# Side-chain swaps in a minibinder against a Rothia oxidoreductase

The target was a Rothia oxidoreductase of the zinc-binding dehydrogenase family.

Target sequence: MLIHAGAGGVGHLAIQLALNAGATVYATASEKNRDFIQSLGAEFIDYTTQDFRQVLGSTLDVVLNSTGAQTFIDSLDVLVPGGRIVTLTSPDPLETARERGFTAEWLTVHPDRYQLGEIARLMSLGIVKVHVDQTFPLEQAAKAHELVGSRHVRGKVVLVP

Starting binder sequence: SIDEIIEAEIEELIENMENEELKEYGKELWKFMKEEGVSARMSKVIIKLYVTYAKNSPEISPEQIFMDFVMAALVFIFTFMH

Folding the sequences together gives this model.
């Protein structure tokens, strides 16, 4: 799984959940976040000095994109046939992904629209339905999160505004 | 059953939270996961991460903590649909 902006609020949680599911996780961020991302157990890619498409090739099942539409389009190159991509930023590139045979979804969160009633309404729409039946080593994930949680404040602020 | 024991543990984790707003959000997160068919075992993993994140991030608003987790949970559920 590839997670763009892996030091962000959603990104760092997604890394930990994916690792608990037994996935291999690659995460993009700037060099200042290398130690943090590696401490979670993810493979680090510095997007300012590396091209993640050259590093990965078409090898991954899933991409999480919290960045712009061009990064979304470029990420299609790292997906295996029938792979999946989720974007948090824009619906604009979804049709391009779907036309190439990928599963693509747009999820959007804004603090000014964030209320308990709005969350319940989103959940009731039934946008996502899954069956999950696996046991994961919770203690390791919780310990890693505790050690790094205080280092996340900067990434979370970037996602909130 | 084992699932009932795990579900009781989930409810206890949420009830032990000190902030009432975070506790109410935790109850909604648990309700959402049940409605979407997330296993009790995976739900416990997610709830423990939520509780730990909230405990370690007192400077972050309860609303933002909850929305970060709702989004991460939806991404996780979407990832498993194939």

None of these binders was made or assayed, so all structures and binding effects are predictions.

## Binder helix 4 and its neighbours

The first candidate combined T52H in binder helix 3 with L74I in helix 4 and was predicted to be tolerated. His52 reached target Val157, where threonine had lacked a steady partner, and position 74 exchanged a glancing contact with target Leu107 for packing against Ile119. The binder shifted, however, and its Glu28 and Tyr53 each lost a contact, perhaps offsetting the gains. The starting design remained the parent sequence.

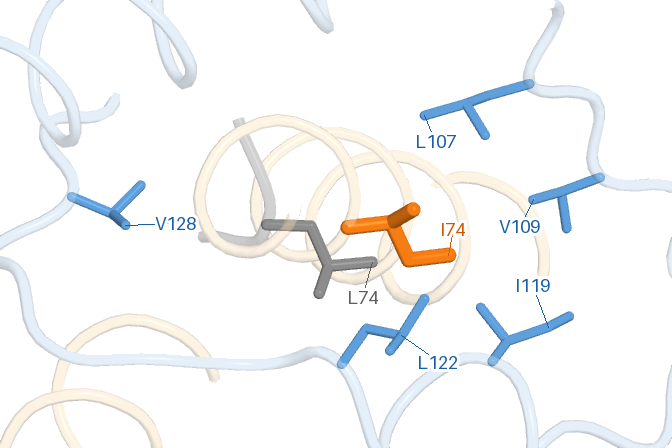
L74I, with the old side chain in gray, the new one in orange and target residues, including Leu107 and Ile119, in blue. The close-ups each come from a single predicted structure, whose polar contacts are dashed; a bond that most other predictions lack is treated as absent in the text.

Pairing I60S, in a binder loop, with D68S in helix 4 was expected to hurt. Ile60 had made no steady target contact, whereas Asp68 had rested against target Gly9. The candidate could not be placed reliably on the target, so contacts could not explain the decline, and neither swap was kept.

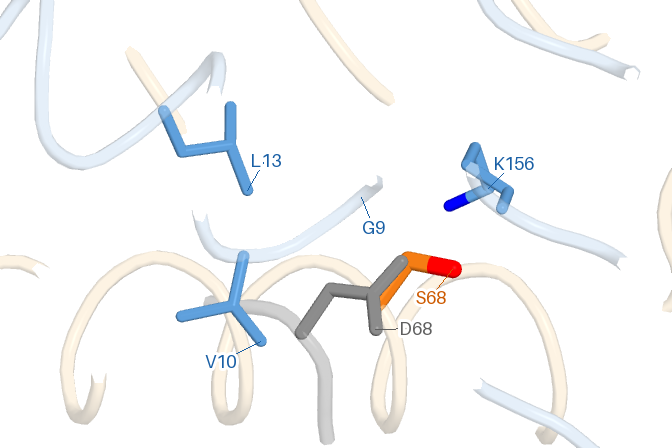
D68S laid onto the parent's pose, beside target Gly9, Val10 and Leu13.

With F32I in helix 2 and E63F in helix 4, the binder matched the parent sequence in silico. Position 32 moved from target Met123 to Leu116, while Phe63, like the glutamate before it, found no lasting partner. The shifted binder gained hydrophobic contacts through Leu49, Leu74 and Ile77 but lost others through Glu28 and His82. The swaps were not adopted.

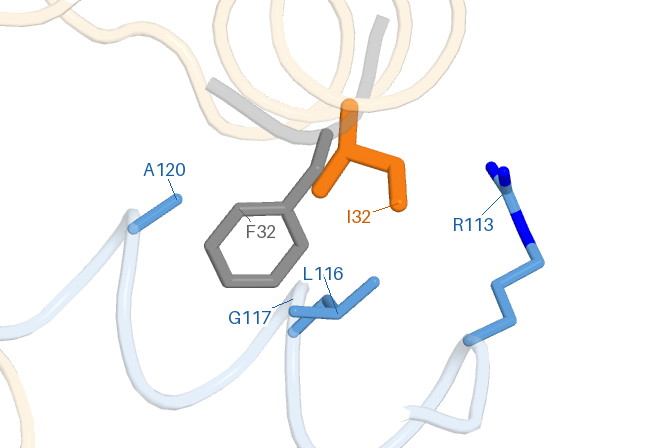
F32I near target Leu116 and Ala120, with the old binder laid onto the new pose.

The candidate carrying T52E in helix 3 and A73V in helix 4 outperformed the parent sequence in silico by a wide margin. Local contacts explained little: position 52 still had no steady partner, and Val73 only grazed target Leu17, as alanine had. The pose changed, though, bringing binder Met42 onto target Leu17 and Asn20, and binder Val45 onto Asn20, at the cost of some contacts elsewhere. Better seating of helix 3 may have been responsible, but neither swap could be credited alone. Both entered the parent sequence.

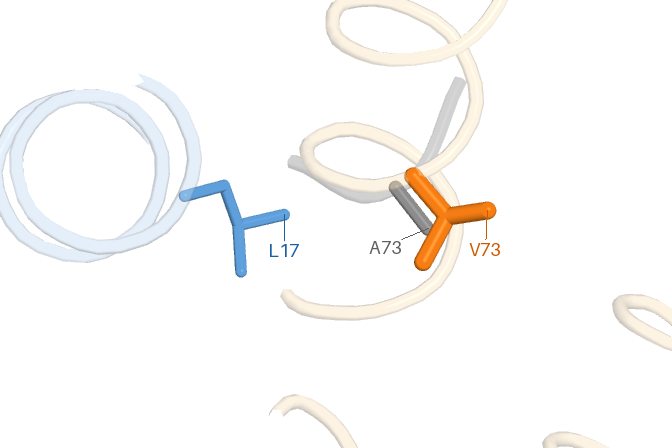
A73V beside target Leu17, with the old binder laid onto the new pose.

## The target's Leu64 patch and binder helix 2

V75I, in helix 4, was predicted to be tolerated. Valine had packed against target Leu64, and isoleucine kept that contact while extending to Leu88. This aliphatic patch apparently had room for another carbon without rewarding it, and Val75 was retained.

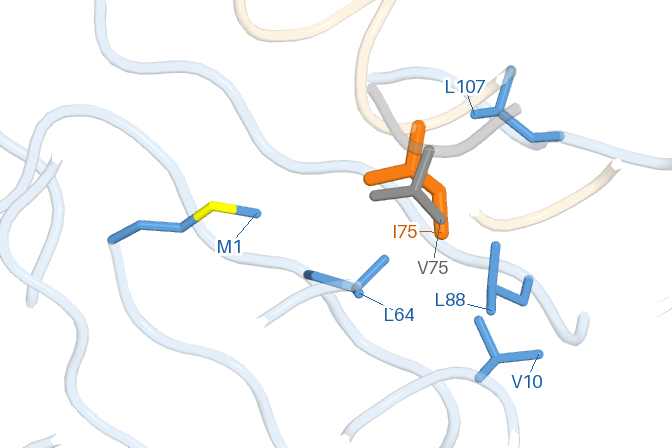
V75I among target Leu64, Leu88 and Leu107.

Together, F32M in helix 2 and L49T in helix 3 were predicted to be damaging. In the parent's new pose Phe32 had no steady target contact, and methionine made none either. Leu49 had lain against target Gln16, whereas the shorter, more polar threonine only brushed Leu13 and Gln16. Looser packing of helix 3 was a plausible cause, although the swaps were not separated. Both were dropped.

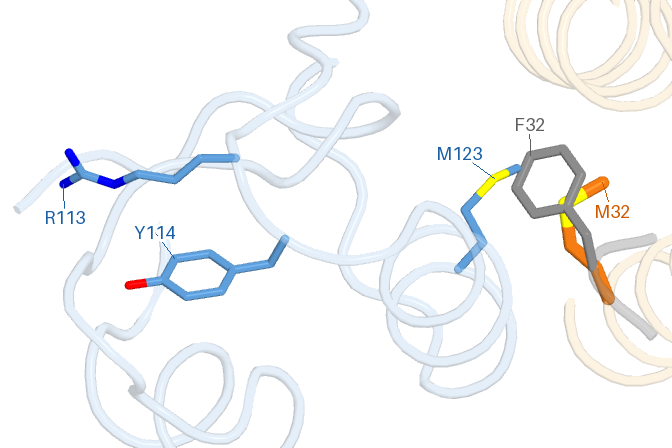
F32M with target Arg113, Tyr114 and Met123.

F32D alone underperformed the parent sequence in silico and was set aside. Unlike phenylalanine, the aspartate engaged the target, packing against Leu116 and Gly117 and hydrogen bonding to the Gly117 backbone. As the binder moved, it gained further contacts, but its Met42 left target Leu17. Phe32 may therefore have mattered indirectly, by supporting the binder's fold or orientation.

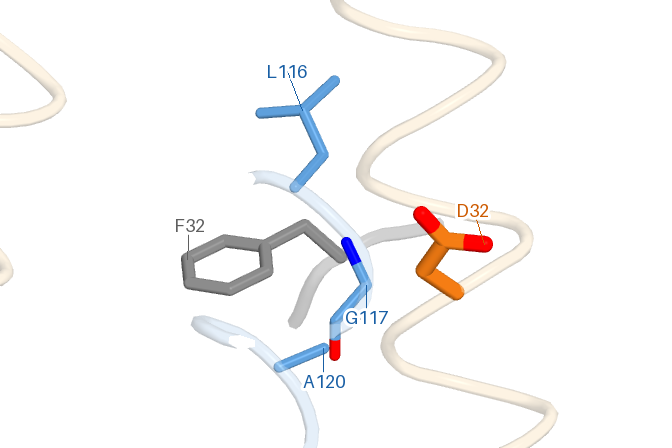
F32D against target Leu116 and Gly117, with the old binder laid onto the new pose.

Two helix 4 swaps, M67S and T79I, were expected to make little difference. Ser67 gave up methionine's packing against target Val109 and only skimmed Pro111, while Ile79 kept threonine's contact with target Val62 and added Met1. A hydrophobic loss at one end of the helix may have balanced a gain at the other. The parent sequence was unchanged.

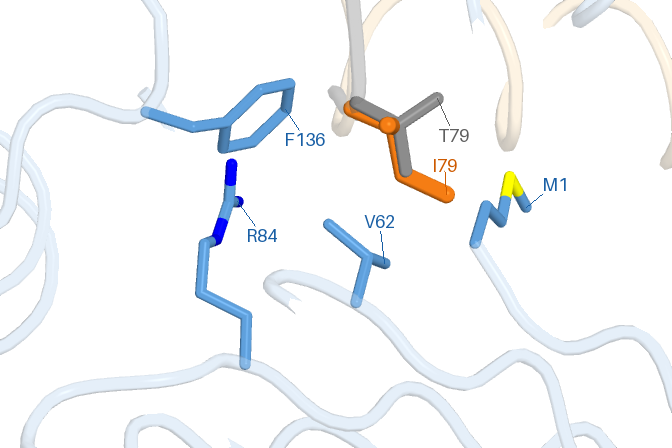
T79I near target Met1, Val62 and Arg84, with the old binder laid onto the new pose.

The combination of E21R in helix 2 and V75G in helix 4 was predicted to be severely damaging. Position 21 had no steady target partner with either charge. Gly75 lost valine's packing against target Leu64 and made only marginal contact with Leu107. Because glycine both removes hydrophobic surface and destabilizes helices, V75G was the likelier cause, consistent with the tolerance of isoleucine there. Neither swap was retained.

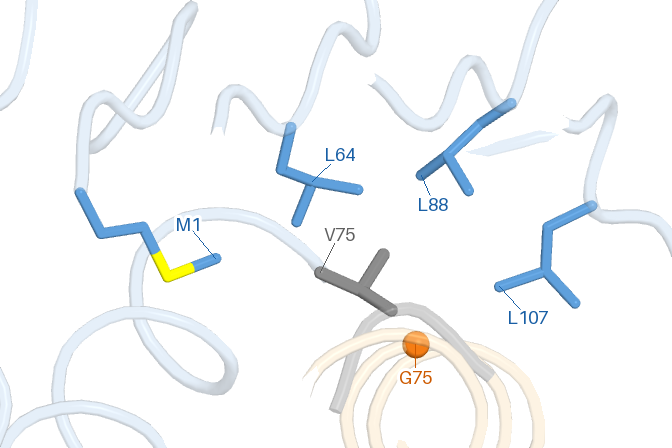
V75G with target Leu64, Leu88 and Leu107.

## The target surface around Leu17 and Arg84

Introducing A72T and F80R into helix 4 was expected to hurt. Thr72 kept alanine's contact with target Leu13 and added Leu17. Phe80 had nestled among target Met1, Ala18, Ala21 and Ala23, and arginine held none of these contacts. A charged group probably suited that nonpolar pocket poorly, though threonine's polar, branched side chain may also have contributed. The candidate was discarded.

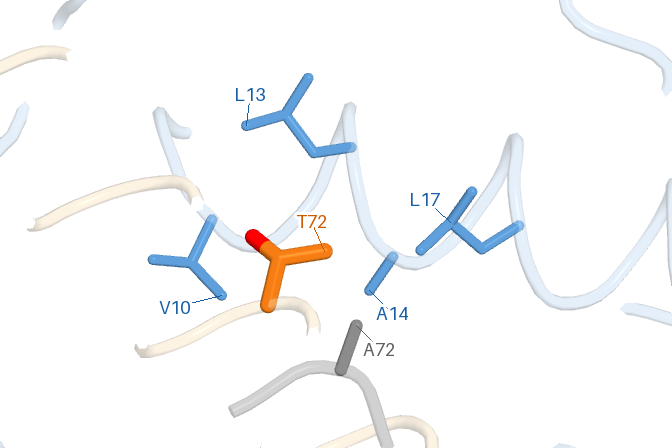
A72T beside target Leu13, Ala14 and Leu17.

The adjacent swaps F78T and T79F, near the end of helix 4, were predicted to be tolerated. Thr78 preserved the backbone hydrogen bond to target Arg84 but lost the ring's packing against Arg84, Val86 and Glu105. Phe79 reached beyond target Val62 to Met1, Leu64, Arg84 and Val86. The relocated ring seemed to compensate by covering some of the same surface, and the parent sequence stood.

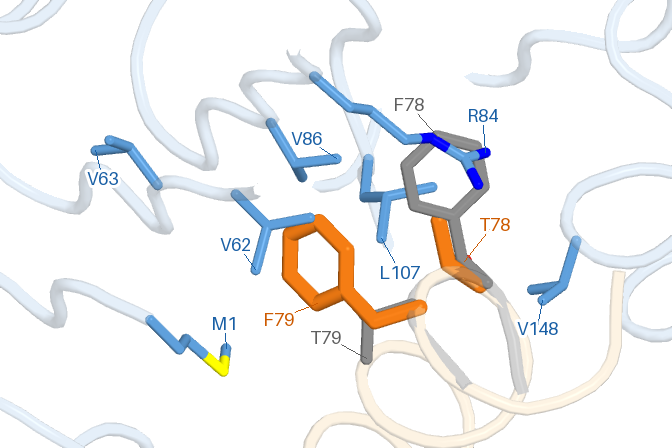
F78T and T79F near target Val62, Arg84 and Val86, with the old binder laid onto the new pose.

A single swap in helix 2, F32V, underperformed in silico and was not kept. Valine packed against target Gly117 and Ala120, which phenylalanine had not done, but the accompanying shift pulled binder Met42 and Ile46 off target Leu17. As with aspartate, new contacts at position 32 coincided with a rearrangement of helix 3 contacts that may have cost more. Isoleucine had been tolerated here, but alongside another swap and before Met42 had engaged the target.

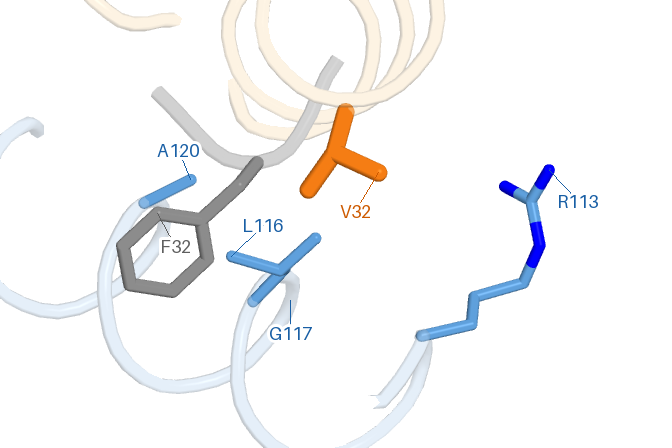
F32V against target Gly117 and Ala120, with the old binder laid onto the new pose.

L74K and F76Y, both in helix 4, were together predicted to be strongly advantageous. Leu74 had scarcely met target Leu107, whereas lysine donated a hydrogen bond to the backbone of target Thr108. Tyr76 kept phenylalanine's packing against target Leu17 and also reached Ala21. Binder Phe66 and Phe78 gained contacts with target Tyr114 and Thr103, respectively. Replacing an underused leucine with a long hydrogen-bond donor offered a reasonable explanation, but the tyrosine's share was unresolved. Both swaps were carried forward.

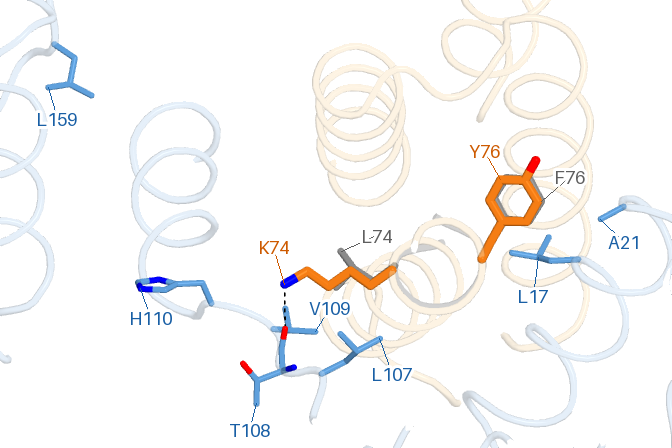
L74K and F76Y with target Leu17, Ala21, Leu107 and Thr108.

## The target surface around Val10 and Val109

The helix 4 pair D68V and F78K was expected to hurt greatly. Position 68 moved from target Val10 to Val157. Lys78 packed only against target Leu107, abandoning phenylalanine's contacts with Arg84, Val86, Thr103 and Glu105, and binder positions 78 and 79 both lost their backbone hydrogen bonds to Arg84. Lysine may have been repelled by that arginine, with no ring at position 79 to compensate. Both candidates lacking Asp68 had also fared poorly, so the cause remained ambiguous. The pair was rejected.

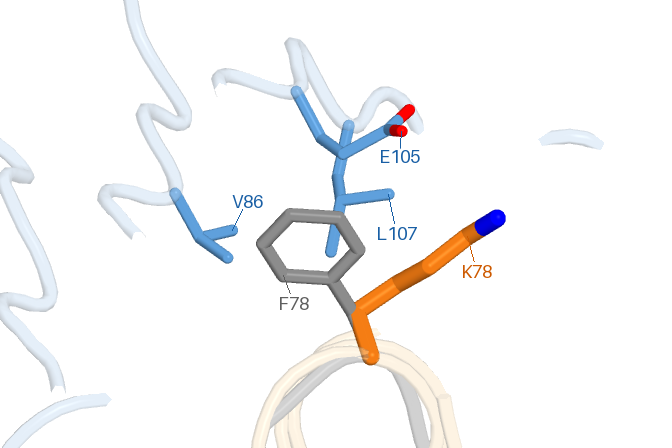
F78K near target Val86, Glu105 and Leu107, with the old binder laid onto the new pose.

On its own, F69T in helix 4 was expected to help. Phenylalanine had packed against target Leu13, which threonine hardly reached. The pose held, yet binder Leu49 gained contact with target Leu17, binder Tyr53 with Leu13, and binder Asp68 with Gly9. The bulky ring had perhaps kept its neighbours from settling onto the target. Thr69 joined the parent sequence.

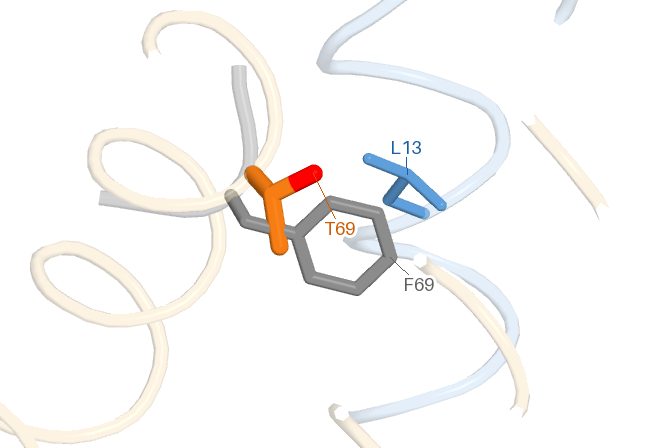
F69T beside target Leu13.

The candidate with M71I in helix 4 and H82Q at the C terminus performed on a par with the parent sequence in silico. Ile71 retained target Val10, Leu88 and Val109 but lacked methionine's reach to Leu107 and Thr108. Gln82 packed against target Arg84, which histidine had only brushed. These differences may have been minor or may have cancelled, and neither swap was adopted.

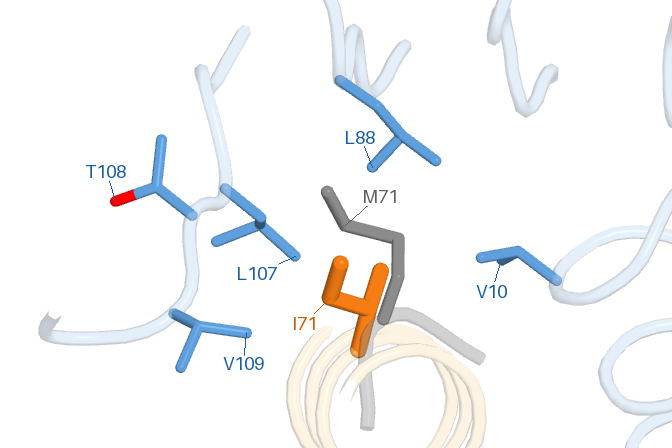
M71I among target Val10, Leu88, Leu107, Thr108 and Val109.

M67V, early in helix 4, was predicted to be tolerated. Valine packed against target Val109 and Pro111 just as methionine had, suggesting that a smaller hydrophobic group sufficed. New contacts from binder Tyr25 to target Gln115, including a hydrogen bond, brought no evident benefit, and Met67 stayed.

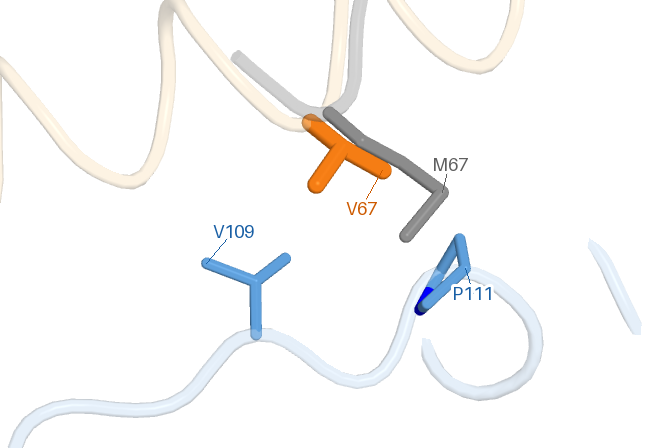
M67V against target Val109 and Pro111.

## The interface as a whole

The best design carried T52E, F69T, A73V, L74K and F76Y. It far outperformed the starting design in silico, and its interface was modelled with confidence.

Final binder sequence: SIDEIIEAEIEELIENMENEELKEYGKELWKFMKEEGVSARMSKVIIKLYVEYAKNSPEISPEQIFMDTVMAVKVYIFTFMH

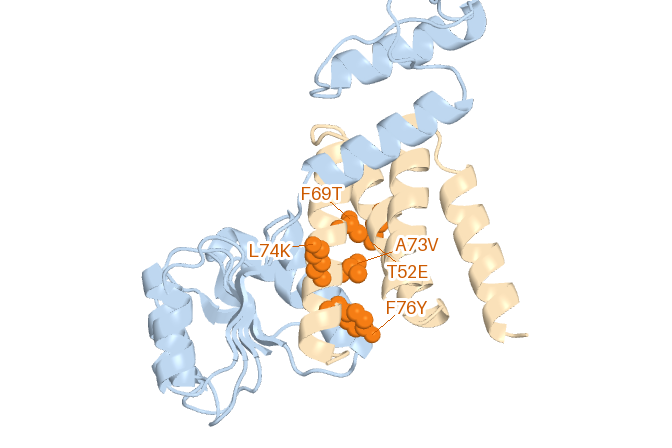
The final complex, with the target in pale blue, the binder in pale orange and side chains that differ from the start as orange spheres.

The predictions favored a largely hydrophobic interface carried by binder helix 4. An aliphatic side chain suited position 71, against target Val10, Leu88 and Val109, and valine or isoleucine suited position 75, against target Leu64. Position 67 was more permissive. Aromatic rings were favored at position 80, in the pocket by target Met1 and Ala21, and at 78 or 79, over target Arg84 and Val86. Backbone hydrogen bonds to Arg84 accompanied this packing, and binder Lys74, favored jointly with Tyr76, bonded to the backbone of target Thr108.

Binder helix 3 supplied a second surface, with Met42, Val45, Ile46, Leu49 and Tyr53 covering the target helix from His12 to Asn20. The models favored Glu52 together with Val73, and threonine over phenylalanine at position 69, although these binder residues made little direct contact. They disfavored aspartate or valine in place of Phe32. On the less certain evidence of paired swaps, they also argued against glycine at 75, positive charge at 78 or 80, threonine at 49 and the loss of Asp68. Additional contacts alone did not reliably improve predicted binding, particularly when existing packing was given up to make them.